Q: The target is an antibiotic biosynthesis monooxygenase from Gammaproteobacteria.

Target sequence: MLGIVAVLQAQAGKGDALAAEMNKIAAEVRKEEGNHAYNVHQSLDDKDVVMIYEQYTDQAALEAHRENMKGLGGGLKDLLAGRPDVKLFQLAQ

Starting nanobody, numbered sequentially along the chain: EVQLVESGGGLVQAGESLRLSCAASGSISNALELGWYRQPPGKQREGVAAIKLNGGTKYAESVKGRFAISKANAKNTVYLQMNSLRPEDTAVYYCKVEGYLEDYWGQGTQVTVSS

Computed backbone of the complex, before any changes:
Amino acid sequence: MLGIVAVLQAQAGKGDALAAEMNKIAAEVRKEEGNHAYNVHQSLDDKDVVMIYEQYTDQAALEAHRENMKGLGGGLKDLLAGRPDVKLFQLAQ
Amino acid sequence: EVQLVESGGGLVQAGESLRLSCAASGSISNALELGWYRQPPGKQREGVAAIKLNGGTKYAESVKGRFAISKANAKNTVYLQMNSLRPEDTAVYYCKVEGYLEDYWGQGTQVTVSS
């Protein structure tokens, strides 16, 4: 089980719009067989900072997610201020 | 955001060895796949070797037993050790980093193996 923390910086004042767009994407990502979580959060300190917590079965599930995202992310360019900061984790058990 | 620079290519004789290096400008520890590809003269780019997220390796059949891929996360560097080189290994060799949603490619380094 792989975990992902993705931190997204919205353009100034676009945090609510970014969170809404990410929730639309989340609905499609949750249809992926290997996705176990895709949860959108806004920072309590800065509404223009959005965090996504994600879980996937394994690397094959992540590859499938990469393919699915090719059709989903087109509306994000005008909302993001930069590249997402992404960190990958292995479930510790 | 990640830039890749290959080095270590050159002209060698058949049977000799080369070690290619790929220096990344950012962390490679979380890459889904790290790989080496090559483009022989007049041919399509083909996969040579890869390291998966779980540390597992894969190789093209033509290079198994001769080439070894490795990485040094602390140095953000991927390596390809190429032993027992053959003229058919002549190609431009490219480093690839498969990130979470994006792929990064190097500029390529020329390897020429003369008989």

A: All structures and binding outcomes here are predictions from modeled interfaces, not measurements.

Q: What happens with isoleucine in place of the nanobody's Leu32, in CDR1?

A: The mutant is predicted to bind better and becomes the baseline. Leu32 packs against Leu62 and Arg66 on a target helix and makes a backbone hydrogen bond to Gln59. Ile32 instead packs against Gln59 and Leu62, while the neighboring Glu33 picks up a hydrogen bond to Gln59. The branched shape may seat the loop better, although Glu33 now sits near the like-charged target Glu63 and the binder's Asn30 stops packing against Leu88.

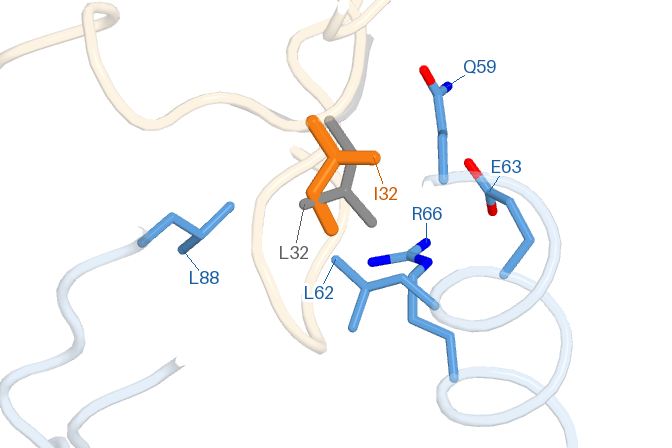
Isoleucine in place of Leu32 near Gln59, Leu62 and Arg66, with the old side chain gray, the new one orange and target residues blue. In every panel, a dashed line is a polar contact in that particular model; the text goes by what most predictions agree on, which may be fewer bonds.

Q: And isoleucine in place of Leu53 in CDR2, with tyrosine in place of Glu98 in CDR3?

A: The pair is predicted to boost binding, and both edits join the baseline. Ile53 keeps leucine's contacts with the target's Leu2, Gln59 and Leu88. Glu98 forms a salt bridge with the target's Arg66 but lies close to its Glu63; Tyr98 packs against both. Relief from that repulsion plausibly helps, though neither edit is tested alone. The binder's Leu101 also moves from Arg66 and Met69 to Pro84.

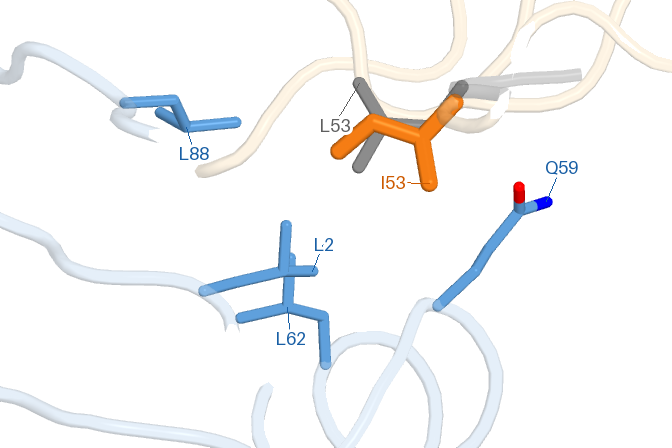
Isoleucine in place of Leu53, beside the target's Leu2, Gln59 and Leu88.

Q: What about threonine in place of Ser29, phenylalanine in place of Tyr100 and aspartate in place of Glu102?

A: This mutant is predicted to bind far worse, so the baseline stands. Tyr100, in CDR3, packs among the target's Ile4, Leu62, His65 and Val86 and hydrogen-bonds to Glu54 and His65. The pose shifts, and Phe100, lacking the hydroxyl, lies against Ala6, Leu8, Met22, Pro84 and Val86. The shorter Asp102 loses glutamate's salt bridge to the target's Arg83. In CDR1, where Ser29 has no steady contact, Thr29 only grazes Lys87.

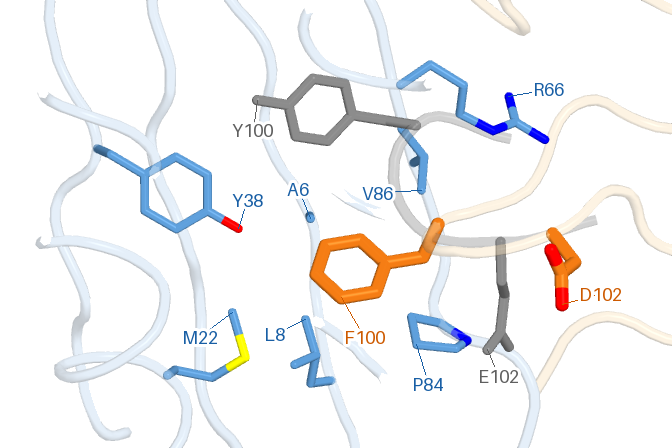
Phenylalanine in place of Tyr100 and aspartate in place of Glu102, with the old binder laid onto the new pose near the target's Met22, Arg66 and Val86.

Q: How does threonine in place of Ile32 fare?

A: It is predicted to diminish binding sharply, and no reliable pose emerges. Threonine is branched like isoleucine but smaller and polar, so it probably cannot reproduce the packing against the target's Gln59 and Leu62.

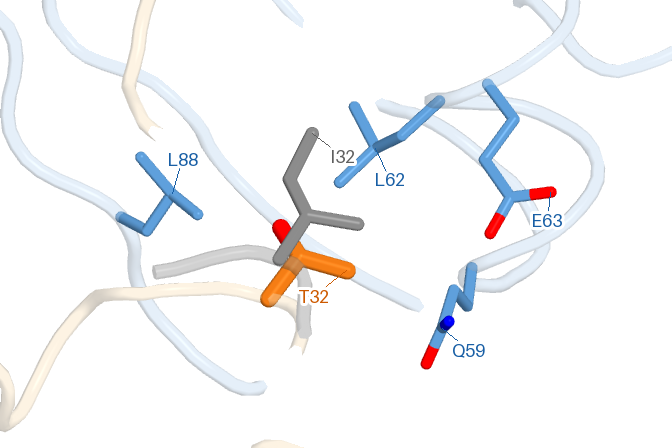
Threonine in place of Ile32, laid onto the earlier pose near the target's Gln59 and Leu62.

Q: Suppose threonine stands in place of Ser29 and phenylalanine in place of Tyr100, with Glu102 unchanged?

A: The mutant is predicted to bind much worse. The pose shifts again, with Phe100 against the target's Ala6, Leu8 and Met22, and the binder's Ile32 and Glu33 losing Gln59. The earlier setback therefore does not require Asp102.

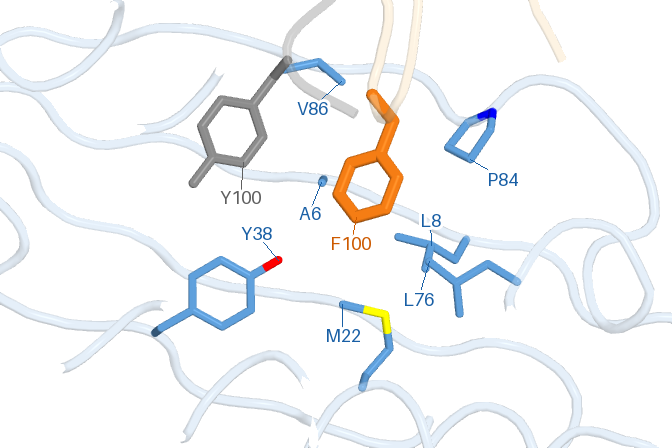
Phenylalanine in place of Tyr100, with the old binder laid onto the new pose near the target's Ala6, Leu8 and Met22.

Q: What of aspartate in place of Tyr100, plus phenylalanine in place of Tyr104?

A: These edits are predicted to diminish binding greatly, leaving the pose uncertain. Asp100 would remove the ring from a largely hydrophobic pocket and bring negative charge toward the target's Glu54. Phe104, also in CDR3, cannot make tyrosine's hydrogen bond to Arg83. Either could contribute.

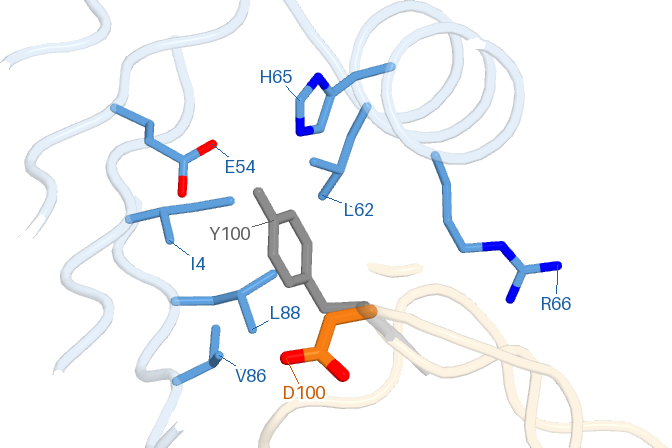
Aspartate in place of Tyr100, among the target's Ile4, Glu54, His65 and Val86.

Q: And phenylalanine in place of Tyr100 by itself?

A: It is predicted to bind far worse, with no dependable pose. Only the hydroxyl is removed, which suggests that in this baseline its hydrogen bonds to the target's Glu54 and His65 help hold the nanobody in position.

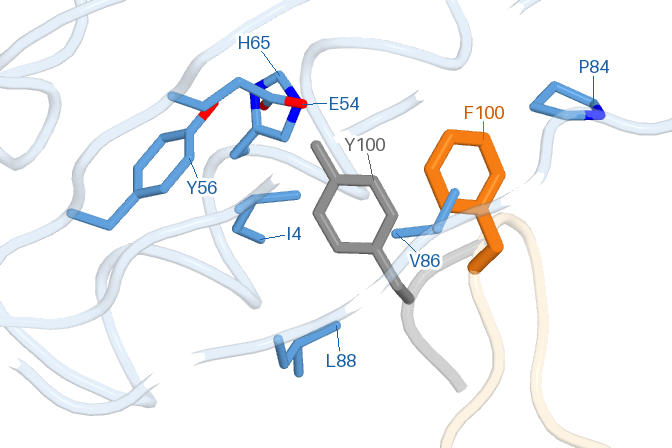
Phenylalanine in place of Tyr100, laid onto the earlier pose near the target's Ile4, Glu54 and His65.

Q: What about threonine in place of Ser29, aspartate in place of Asn30 and phenylalanine in place of Tyr100?

A: This mutant is predicted to bind better, and all three edits enter the baseline. Asn30 packs against the target's Lys87 and hydrogen-bonds to the backbone of Leu88; Asp30 instead forms a salt bridge with Arg83 and packs against Val86. Thr29 now hydrogen-bonds to the Val86 backbone and rests on Lys87. Phe100 stays in tyrosine's pocket, without the hydrogen bonds.

Asp30 is the only difference from the Thr29 and Phe100 mutant whose pose shifts, so it accounts for the rescue. Its salt bridge probably steadies the pose enough to make the hydroxyl dispensable. That does not show that phenylalanine is preferable to tyrosine.

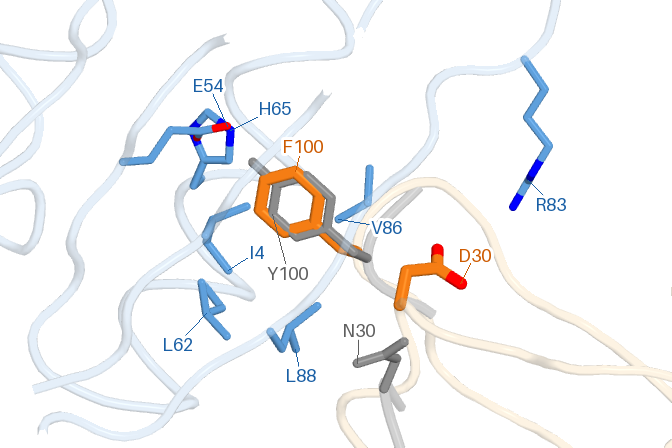
Phenylalanine in place of Tyr100 and aspartate in place of Asn30, with the target's Ile4, His65, Arg83 and Val86.

Q: How about phenylalanine in place of Asp30?

A: It is predicted to diminish binding steeply. The uncharged ring gives up the salt bridge to the target's Arg83 and merely brushes Val86 and Leu88. The binder's Thr29 also loses its hydrogen bond, so the aspartate seems to position its neighbor too.

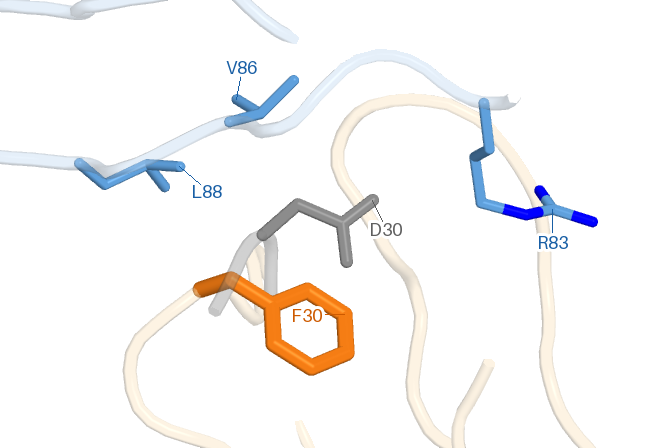
Phenylalanine in place of Asp30, beside the target's Arg83, Val86 and Leu88.

Q: Within CDR3, what about aspartate in place of Tyr98, tyrosine in place of Gly99 and alanine in place of Glu102?

A: The mutant is predicted to bind far worse and has no trustworthy pose. Asp98 would return negative charge near the target's Glu63. Tyr99 adds bulk where glycine's backbone hydrogen-bonds to Arg66, and Ala102 cannot form the salt bridge to Arg83. Their separate effects are unknown.

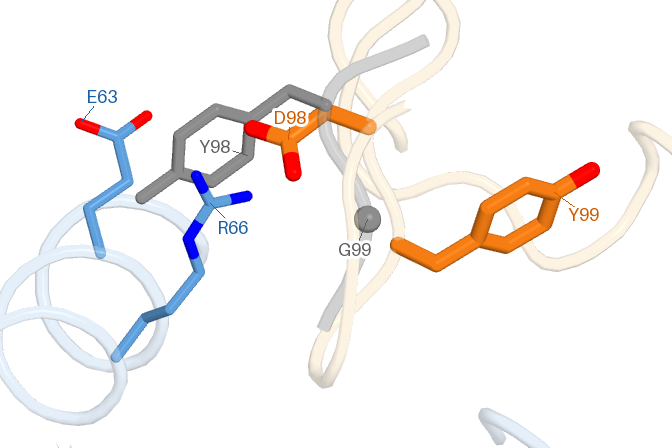
Aspartate in place of Tyr98 and tyrosine in place of Gly99, laid onto the earlier pose near the target's Glu63 and Arg66.

Q: And proline in place of Ile32, with leucine in place of Phe100?

A: Together they are predicted to diminish binding severely, and the pose is unresolved. Proline may distort CDR1 where isoleucine meets the target's Gln59 and Leu62. Leucine may fill the pocket between Ile4, Leu62, His65 and Val86 less well than a flat ring. Neither can be singled out.

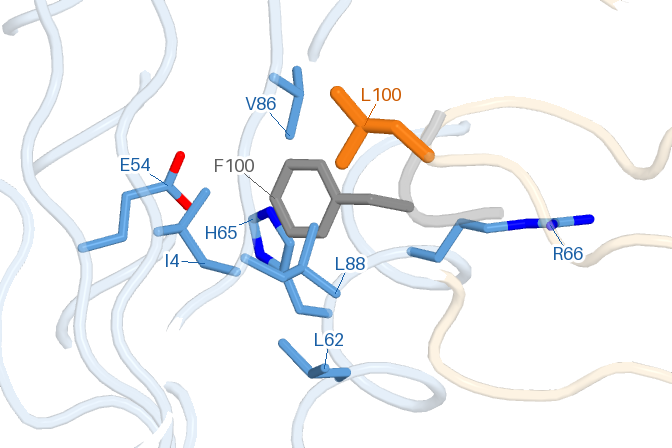
Leucine in place of Phe100, laid onto the earlier pose among the target's Ile4, Leu62, His65 and Val86.

Q: What does tyrosine in place of Asp103 do?

A: That mutant is predicted to bind much worse, with no clear placement on the target. Asp103, in CDR3, forms a salt bridge with the target's Arg66. A bulky, neutral ring cannot keep it, which is the likely cost.

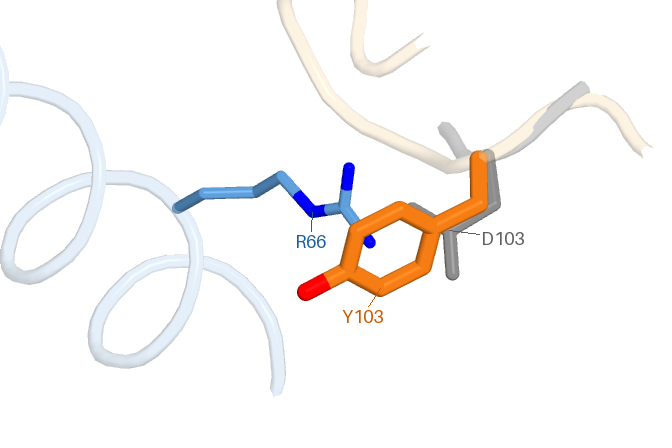
Tyrosine in place of Asp103, laid onto the earlier pose beside the target's Arg66.

Q: And phenylalanine in place of Tyr98?

A: It is predicted to bind worse. Both rings pack against the target's Glu63 and Arg66, so the contacts do not explain the difference. The hydroxyl may simply suit these charged surroundings.

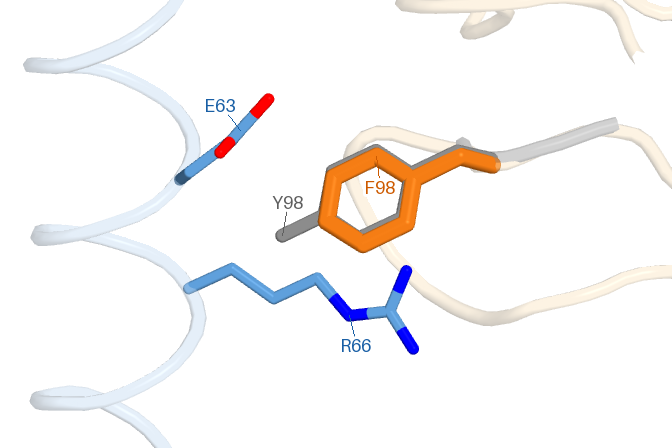
Phenylalanine in place of Tyr98, against the target's Glu63 and Arg66.

Q: How does threonine in place of Asp30 compare?

A: It is predicted to diminish binding greatly, and no firm pose appears. Threonine is small and polar but uncharged, so the missing salt bridge to the target's Arg83 is again a plausible cause.

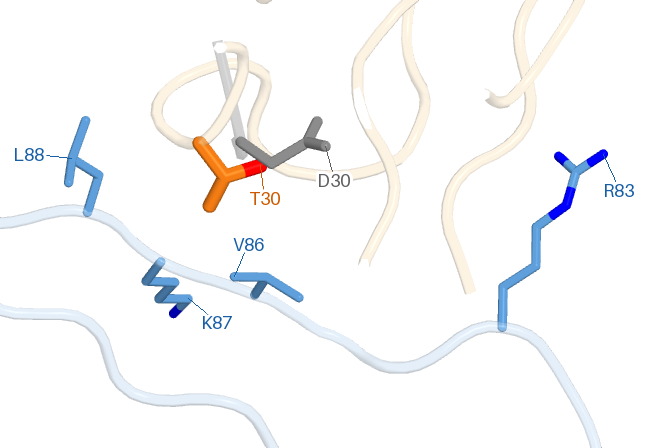
Threonine in place of Asp30, near the target's Arg83 and Val86.

Q: In CDR2, what about leucine in place of Lys52?

A: The mutant is predicted to bind far worse. Lysine hardly reaches the target's Gln59, whereas leucine packs against it. Elsewhere, though, the binder's Phe100 loses Leu62, and its Leu101 loses Arg83 and Val86. The local gain appears to come at the expense of CDR3's fit.

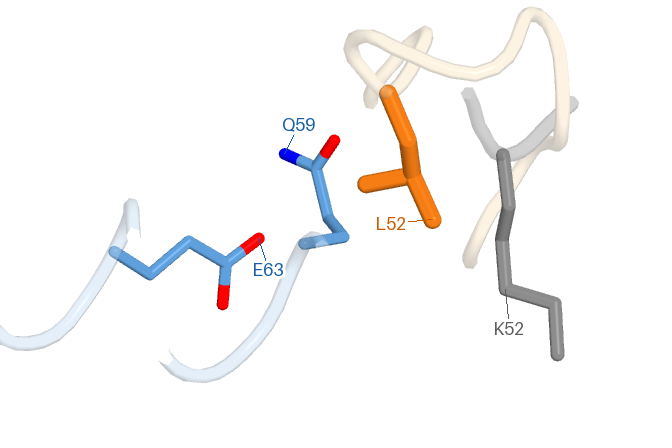
Leucine in place of Lys52, near the target's Gln59 and Glu63.

Q: What about asparagine in place of Ile32 and tyrosine in place of Leu101?

A: The combination is predicted to diminish binding heavily, with no convincing pose. Asparagine puts a polar group against the target's Leu62, as threonine does. Tyrosine may be too large where Leu101, in CDR3, nestles against Arg83, Pro84 and Val86. Either edit could be responsible.

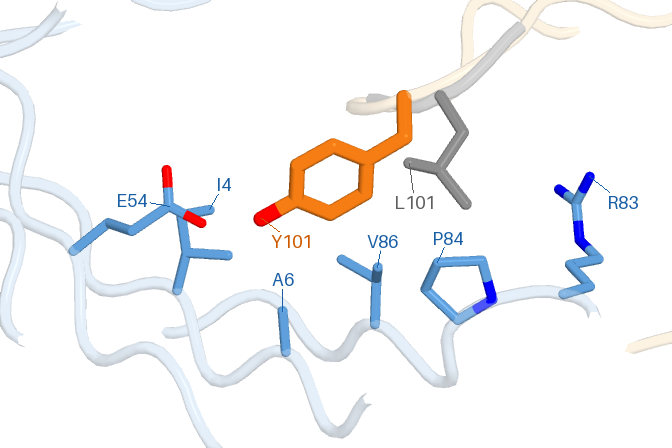
Tyrosine in place of Leu101, laid onto the earlier pose near the target's Arg83, Pro84 and Val86.

Q: And isoleucine in place of Thr29, with tyrosine in place of Glu102?

A: This mutant is predicted to bind worse. Ile29 lacks threonine's hydroxyl for the target's Val86 backbone and makes no lasting contact. Tyr102 still packs against Arg83 but forfeits the salt bridge. Both losses may matter.

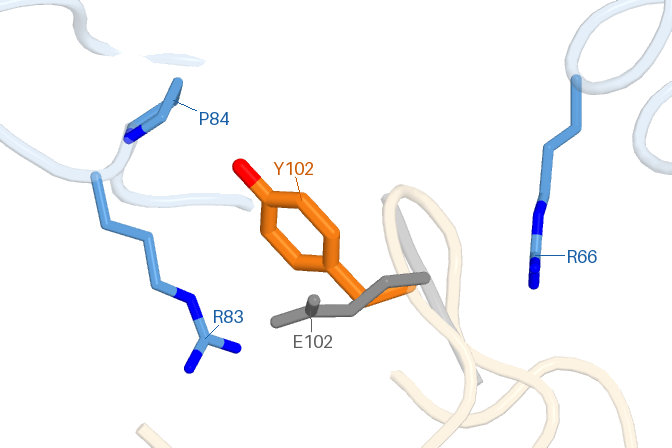
Tyrosine in place of Glu102, near the target's Arg66, Arg83 and Pro84.

Q: What happens with phenylalanine in place of Lys52?

A: It is predicted to bind far worse, and the pose is indeterminate. Lysine's faint contact with the target's Gln59 does not explain so large a drop. Since leucine also fares badly, the positive charge or flexibility may matter.

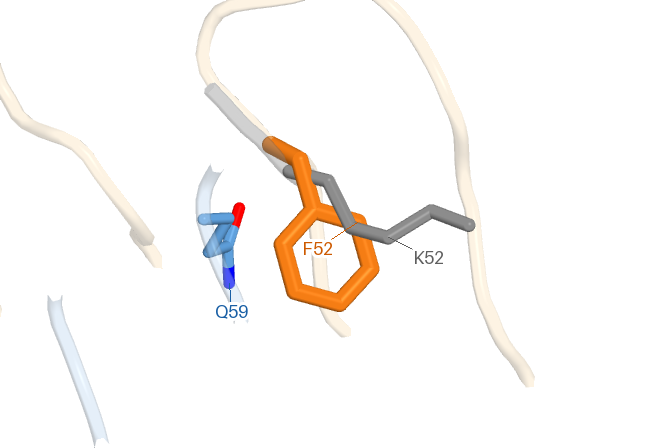
Phenylalanine in place of Lys52, laid onto the earlier pose beside the target's Gln59.

Q: And glutamine in place of Asp30?

A: The edit is predicted to diminish binding drastically, again without a reliable pose. Glutamine can form hydrogen bonds, but it is longer and neutral. Like the other replacements for Asp30, it points to the value of a negative charge beside the target's Arg83.

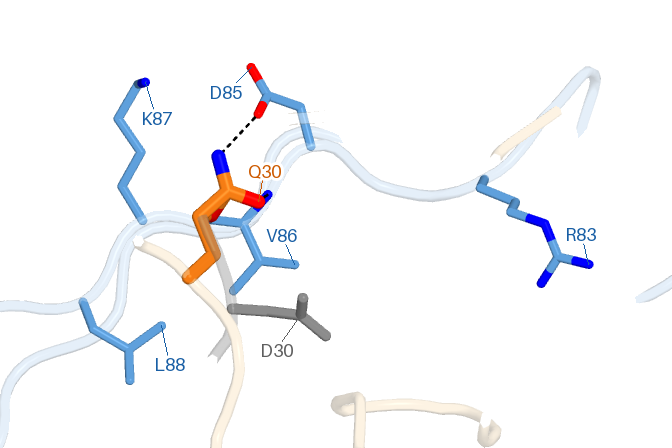
Glutamine in place of Asp30, near the target's Arg83, Asp85 and Val86.

Q: Which design is best overall?

A: The baseline carrying Thr29, Asp30, Ile32, Ile53, Tyr98 and Phe100. It is predicted to bind far better than the starting nanobody, with a confidently modeled interface.

Its sequence is: EVQLVESGGGLVQAGESLRLSCAASGSITDAIELGWYRQPPGKQREGVAAIKINGGTKYAESVKGRFAISKANAKNTVYLQMNSLRPEDTAVYYCKVYGFLEDYWGQGTQVTVSS

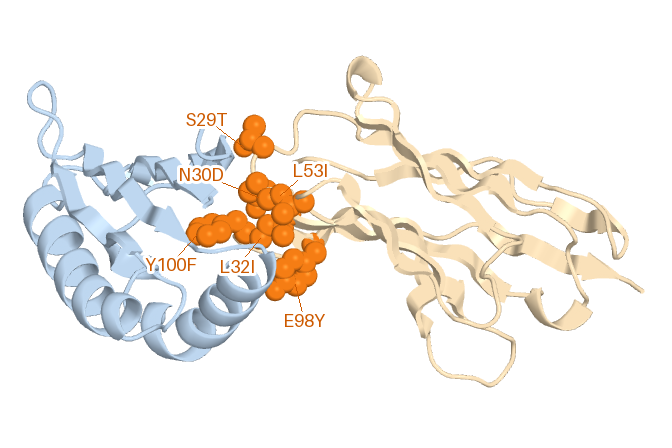
The final complex, with the target pale blue, the nanobody pale orange and side chains that differ from the start as orange spheres.

Q: What does this target want from a binder?

A: The predictions favor an aromatic ring at binder position 100, in the pocket formed by the target's Ile4, Leu62, His65 and Val86. Phenylalanine serves there only in the design with Asp30; without it, tyrosine is preferred. They also favor acidic partners for the target's arginines: Asp30 and Glu102 for Arg83, and Asp103 for Arg66.

Around these, the favored designs place aliphatic binder residues on nonpolar surfaces: Ile32 against Leu62, Ile53 against Leu2, and Leu101 against Pro84 and Val86. The binder's Tyr98 suits Glu63 and Arg66, its Thr29 reaches the Val86 backbone, and Gly99 and Tyr104 supply hydrogen bonds to the arginines.

The predictions disfavor removing the charge at binder positions 30 or 103, polar residues at 32 and hydrophobic replacements for Lys52. An acid at 98, beside the target's Glu63, is probably also best avoided, though that evidence comes only from combined edits.